# Designing a minibinder against an L7Ae-like protein

A phenylalanine on a beta strand is the landmark of this site, with small alanines, two arginines and several acidic residues nearby. The target is the ribosomal protein L7Ae-like RNA K-turn-binding protein of Negativicoccus succinicivorans.

Target sequence: MNLERALSLLGIAQRSGNVISGSDTLIKTLRNGDGELLIIAADCARNNREKLVHLAEREQIDYCFAATATELGDAIGKARRVAVLIMDRGLARAVRERLDE

Starting 63-residue binder: MEKLNSIEGMQIAYRIVSILLRSGRLNEETLKELLKVAEKRFSKRNAEIVRIMAIADMKEKKQ

Folding the sequences together gives this model.
Amino acid sequence: MNLERALSLLGIAQRSGNVISGSDTLIKTLRNGDGELLIIAADCARNNREKLVHLAEREQIDYCFAATATELGDAIGKARRVAVLIMDRGLARAVRERLDE
Amino acid sequence: MEKLNSIEGMQIAYRIVSILLRSGRLNEETLKELLKVAEKRFSKRNAEIVRIMAIADMKEKKQ
């Protein structure tokens, strides 16, 4: 896993308008079946994590566990974020590749 | 035998942690065993992510 490069790409995705990170908006987006990669922080609370995994699996949206909530927030220039959703297929693929290194 | 990639490995670790938590078996001893496996199968950083996830779940169980 090359987390530093993955987080840098996440920052690029955020700056290009391709990241959803607000809890209510993120859940609504997943329920619509939208999104290319859901990144869930390792320290996300269990009940919230289970809800997010359930939605992603039901809607067949790729998901992974990487980073802490602090690291995810820092990468997108915000406070702690327990989850982020990449909306662009190409950027999602690039992030997946770095996480799988 | 093929080695699991980082994303697949983390999903499996999530399932294992969830099973241990729901069965009341997530404790210091079983955490040590999980981390030994994680250190053999994953990078140092990914094993730390497994540790963070398991510790967070143990804290929620304890109140």

All structures and binding outcomes here come from computation, not measurement. Each candidate modifies the current lead, initially the starting design, and is compared with it.

## Glu48 to Arg, Ala56 to Thr

In binder helix 3, Glu48 has no stable target contact and Ala56 only grazes target Asp43. Predicted affinity is much higher, and this candidate becomes the lead. Arg48 forms a salt bridge with target Glu71, while the larger Thr56 packs against Asp43. Either or both could explain the gain.

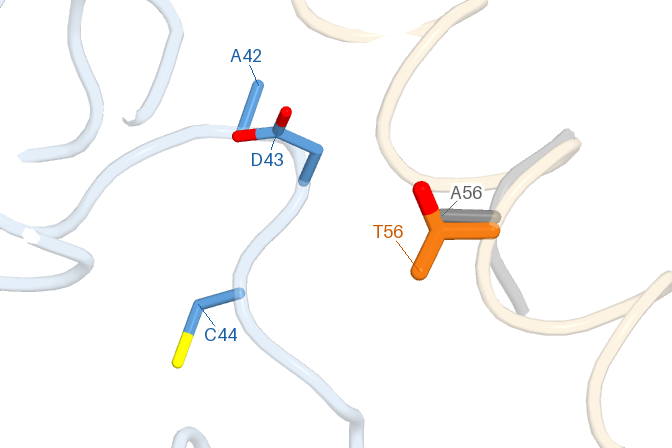
Ala56 to Thr near target Ala42, Asp43 and Cys44, with the old side chain gray, the new one orange and target residues blue. Here and below, any dashes link polar atoms that lie close in one sampled model; a bond that most other predictions lack is treated as absent in the text.

## Arg15 to Lys, Asp57 to Ile

Arg15 in helix 1 pairs with target Glu57, while Asp57 in helix 3 pairs with target Arg49 and touches Arg46. The predicted effect is strongly negative. Lys15 keeps its salt bridge, but Ile57 can only pack against Arg49, which now pairs with binder Glu60. Losing an acid beside two arginines is a plausible cause, though the replacements are not separated.

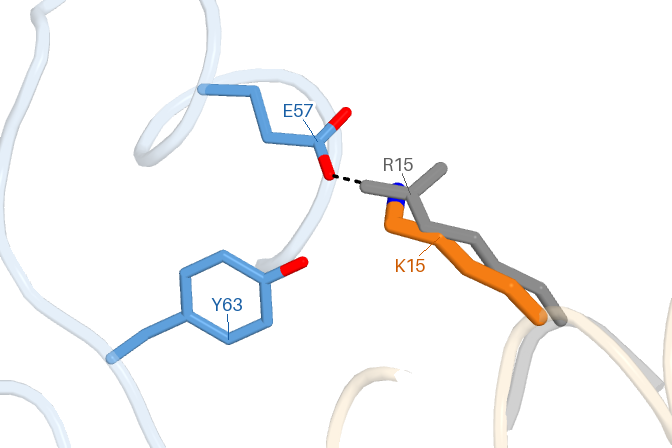
Arg15 to Lys, with target Glu57 and Tyr63.

## Met53 to Phe

Met53 in helix 3 lies against target Arg49 and Phe65. This candidate is a far poorer predicted binder. Phe53 keeps both partners and adds Ala42, so extra contact is no guarantee of improvement. A flexible methionine probably fits this space better than a rigid ring.

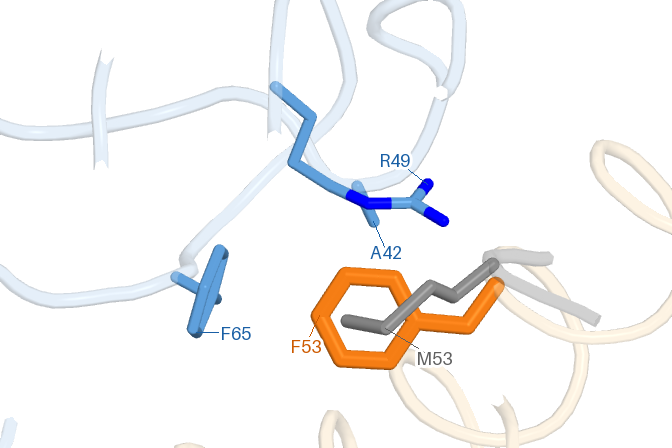
Met53 to Phe, with target Ala42, Arg49 and Phe65.

## Ile7 to Val, Met10 to Gln, Arg45 to Ser

In helix 1, Ile7 nestles among target Cys64, Arg96, Leu99 and Asp100, and Met10 rests on Phe65. Arg45 in helix 3 hydrogen-bonds to the backbone of target Met1. Predicted affinity is lower. Val7 no longer reaches Leu99, Ser45 loses the hydrogen bond, and Gln10 gains one to the Phe65 backbone. That new bond may not repay the reduced hydrophobic packing.

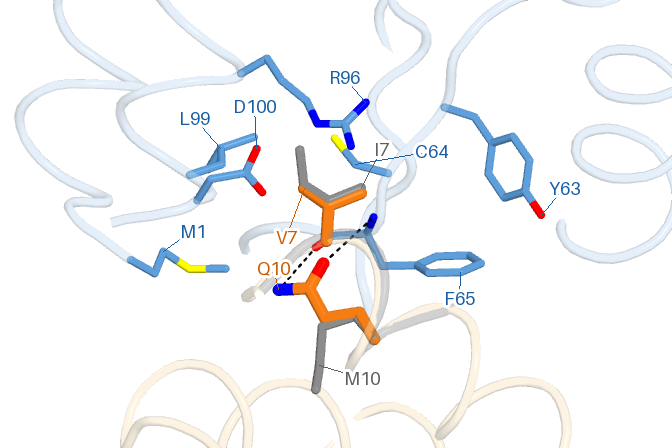
Ile7 to Val and Met10 to Gln, with target Cys64, Phe65, Arg96, Leu99 and Asp100.

## Ile7 to Met, Ile49 to Asn, Ile52 to Met

Ile7 occupies its niche by target Leu99. In helix 3, Ile49 covers target Ala42, Phe65, Ala66 and Ala67, and Ile52 meets Ala42 and Asp43. The predicted effect is strongly negative, and no reliable binding arrangement emerges. A polar asparagine on a nonpolar patch is suspect, but any of these replacements could contribute.

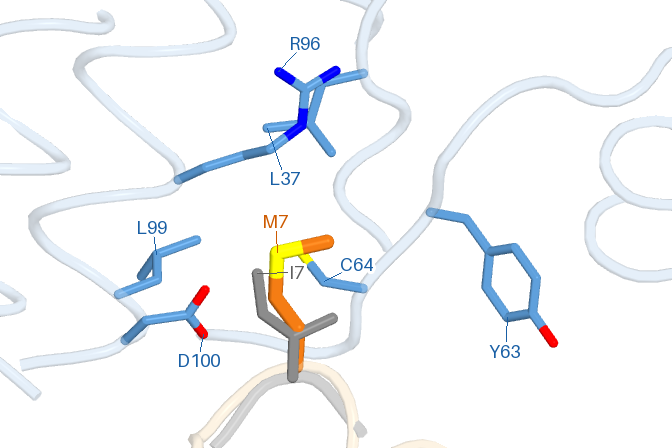
Ile7 to Met, with target Cys64, Arg96, Leu99 and Asp100.

## Ser6 to Pro

Ser6, at the start of helix 1, hydrogen-bonds through its backbone to target Asp100. The candidate is a better predicted binder and takes the lead. Pro6 gives up that bond and packs against target Met1 and Asp100. Proline often suits a helix's first turn, so it may steady the segment carrying Ile7.

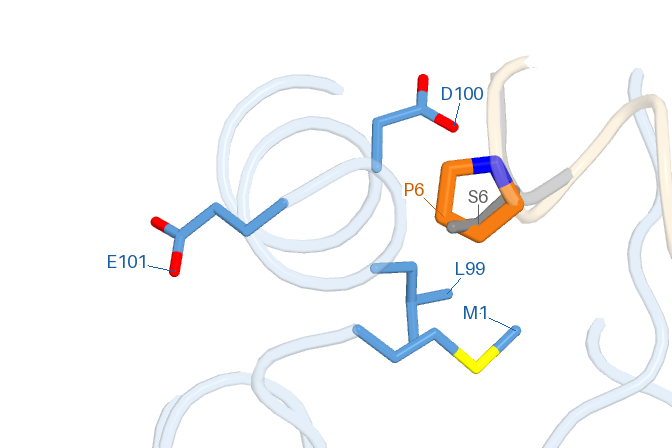
Ser6 to Pro, with target Met1, Leu99, Asp100 and Glu101.

## Ile49 to Pro, Glu60 to Trp

Ile49 touches target Phe65, Ala66 and Ala67. Glu60, late in helix 3, packs against target Ala45 and Arg46 and hydrogen-bonds to the latter's backbone. Predicted affinity is far lower, and the binder cannot be placed with confidence. Proline may disrupt helix 3, and tryptophan cannot accept a hydrogen bond as glutamate does.

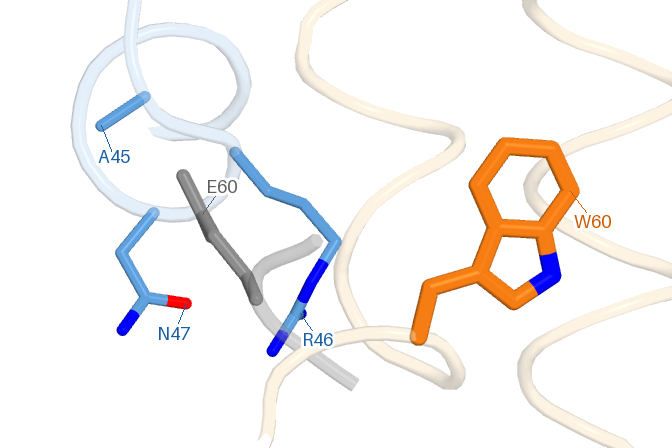
Glu60 to Trp, overlaid on the earlier pose, with target Ala45, Arg46 and Asn47.

## Met10 to Leu, Tyr14 to Ala, Leu21 to Tyr

Along helix 1, Met10 contacts target Phe65, Tyr14 spans Arg49, Val53 and Phe65, and Leu21 meets Arg46. The result is a much poorer predicted binder. The binder shifts, and none of the new side chains holds a lasting contact. Removing the broad Tyr14 ring is a likely contributor.

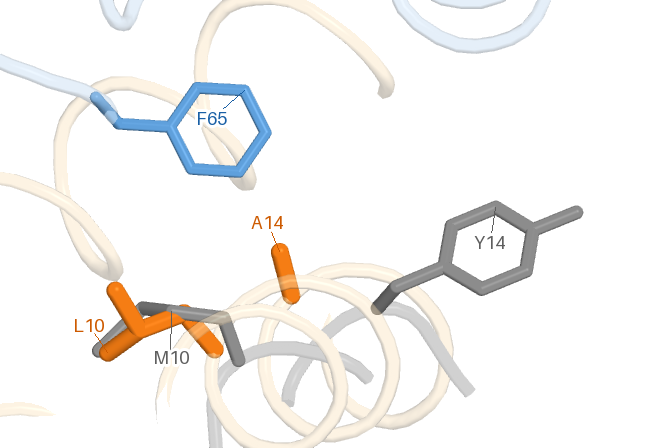
Tyr14 to Ala and Met10 to Leu beside target Phe65, with the old binder overlaid on the new pose.

## Ile7 to Gln, Tyr14 to Trp, Met53 to Phe

Ile7 sits by target Cys64 and Leu99, while Tyr14 and Met53 both touch Arg49 and Phe65. The predicted effect is strongly negative, with no dependable pose. Phe53 is already unfavorable alone, so the result says little about Gln7 or Trp14 individually.

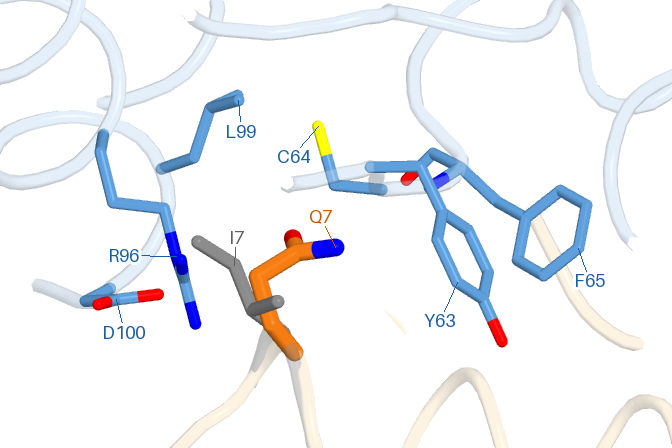
Ile7 to Gln, with target Cys64, Arg96, Leu99 and Asp100.

## Asn5 to Tyr, Ile55 to Leu

Asn5, in the loop before helix 1, touches target Asp100, and Ile55 in helix 3 has no regular partner on the target. Predicted affinity is higher, so both replacements carry forward. Tyr5 still packs against Asp100, Leu55 stays off the interface, and binder Gln11 gains contact with target Phe65. The ring may offer more packing surface, or leucine may favor the helix.

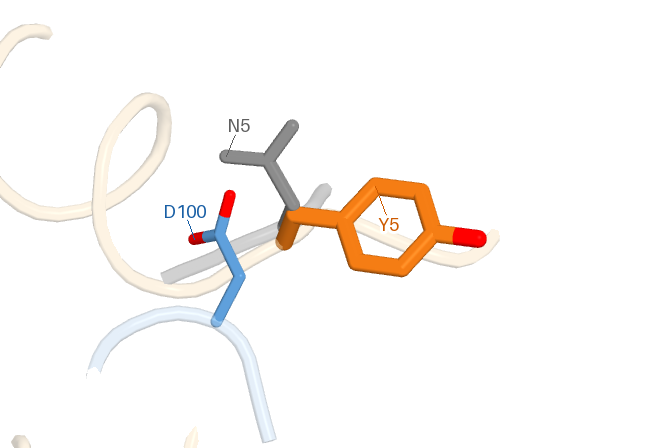
Asn5 to Tyr, with target Asp100.

## Arg22 to Asp, Val37 to Glu, Arg45 to Gly

Arg22 in helix 1 brushes target Glu50, Arg45 brushes Glu4, and Val37 in helix 2 makes no persistent target contact. The predicted effect is positive, giving a new lead. Asp22 forms a salt bridge with target Arg46, Glu37 remains uninvolved, and Gly45 just grazes Met1. The charge reversal at 22 is the most obvious explanation, though not an isolated one.

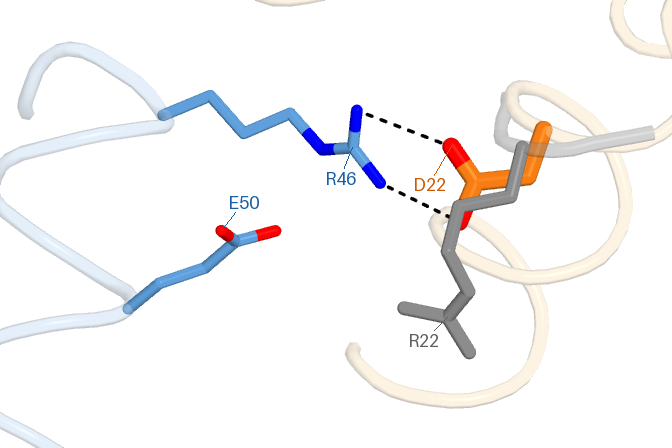
Arg22 to Asp, with target Arg46 and Glu50.

## Gln11 to Arg, Leu21 to Tyr

Gln11 in helix 1 packs against target Tyr63 and hydrogen-bonds to its backbone, while Leu21 leans on Arg46. This is a poorer predicted binder. The new side chains keep those interactions, and Arg11 adds a salt bridge to target Asp62. Binder Ile49 loses target Met1, but the contacts do not clearly explain the decline.

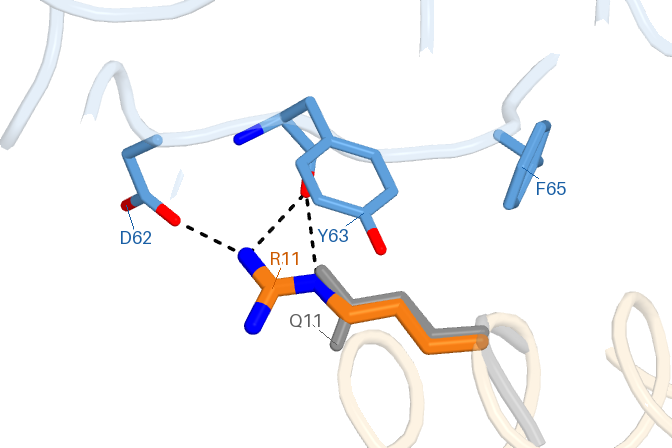
Gln11 to Arg, with target Asp62, Tyr63 and Phe65.

## Ser18 to Asp, Ile49 to Val

Ser18 in helix 1 hardly reaches target Arg46, whereas Ile49 contacts Met1, Ala42, Phe65, Ala66 and Ala67. Predicted affinity is much lower. Asp18 bridges to target Arg46 and Arg49 but also approaches the like charge of Glu50. The shorter Val49 retains only Ala42 and Phe65. Repulsion, lost packing or both may outweigh the new salt bridges.

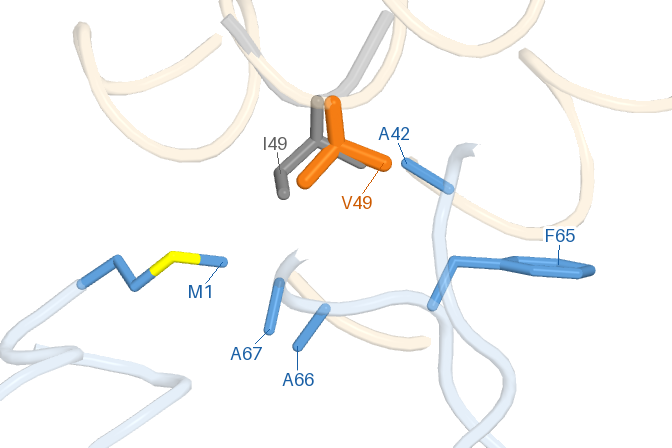
Ile49 to Val, with target Met1, Ala42, Phe65, Ala66 and Ala67.

## Ile52 to Tyr, Met53 to Phe

Ile52 lies on target Ala42 and Asp43, and Met53 on Phe65. The predicted effect is strongly negative. Tyr52 trades Asp43 for Thr68, Phe53 adds Ala42 and Arg49, and binder Ile49 loses target Ala66. This fits the earlier suggestion that a ring sits badly at 53, while leaving the role of Tyr52 unresolved.

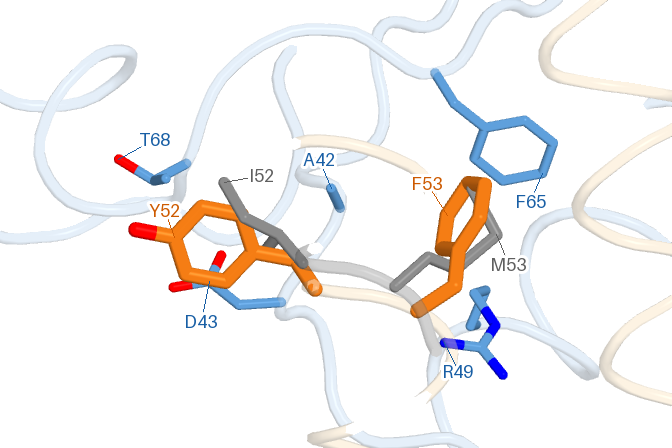
Met53 to Phe and Ile52 to Tyr, with target Ala42, Asp43, Arg49, Phe65 and Thr68.

## Tyr5 to Thr

Tyr5 packs against target Asp100. With threonine there, predicted affinity is lower. Thr5 scarcely reaches Asp100, supporting the idea that the larger ring supplies useful surface at this edge.

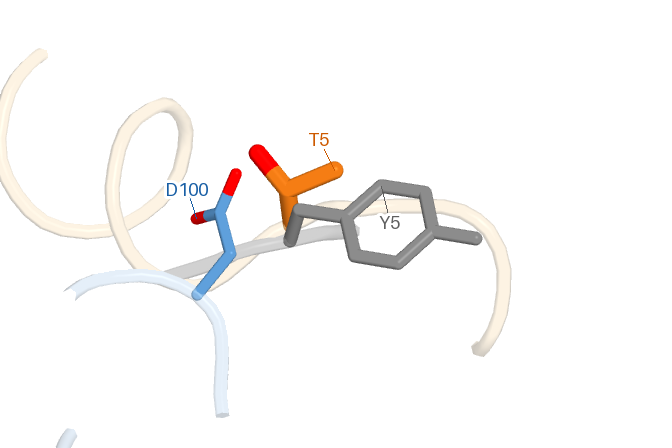
Tyr5 to Thr, with target Asp100.

## Asp22 to Arg

Asp22 pairs with target Arg46. Restoring the original arginine gives a poorer predicted binder. The salt bridge disappears and Arg22 finds no lasting partner. This lone reversal suggests that Asp22 contributes to the earlier combined gain.

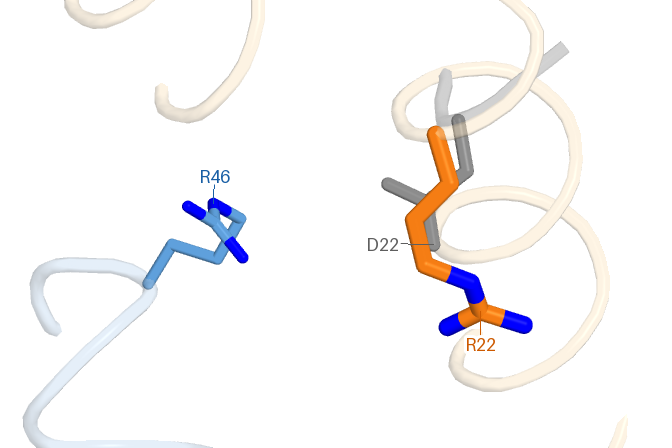
Asp22 to Arg, with target Arg46.

## What this target wants

The best design carries Tyr5, Pro6, Asp22, Glu37, Gly45, Arg48, Leu55 and Thr56. It has a confidently modelled interface and much higher predicted affinity than the start.

Final sequence: MEKLYPIEGMQIAYRIVSILLDSGRLNEETLKELLKEAEKRFSKGNARIVRIMALTDMKEKKQ

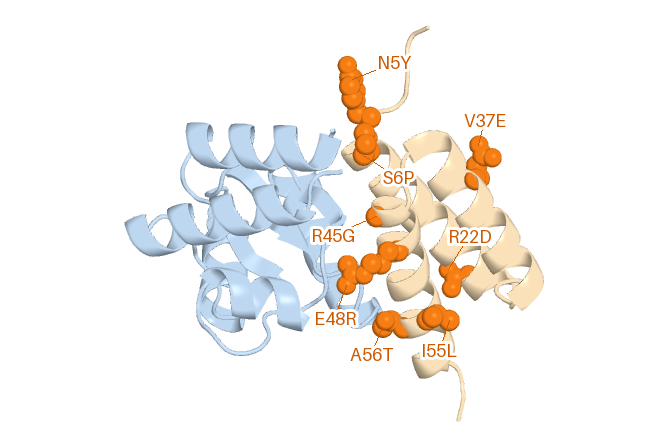
The final complex, with the target pale blue, the binder pale orange and side chains that differ from the start as orange spheres.

The predictions favor keeping binder Met10, Tyr14, Ile49 and Met53 around target Phe65, Ile7 beside Leu99, and Ile52 over Ala42. Most of this evidence comes from combined replacements, with the clearest case for flexible methionine at 53. Near target Asp100, they favor a large side chain at binder position 5 and proline at 6.

Around this core, the favored design sets Asp22 and Asp57 against target Arg46 and Arg49, Arg15 against Glu57, and Arg48 against Glu71. Binder Gln11 and Glu60 hydrogen-bond to the target backbone, and Thr56 packs against Asp43.

The predictions argue against phenylalanine at 53 and arginine at 22. More tentatively, they discourage shrinking or adding polarity to the hydrophobic core, proline within helix 3, and an acid at 18 near target Glu50.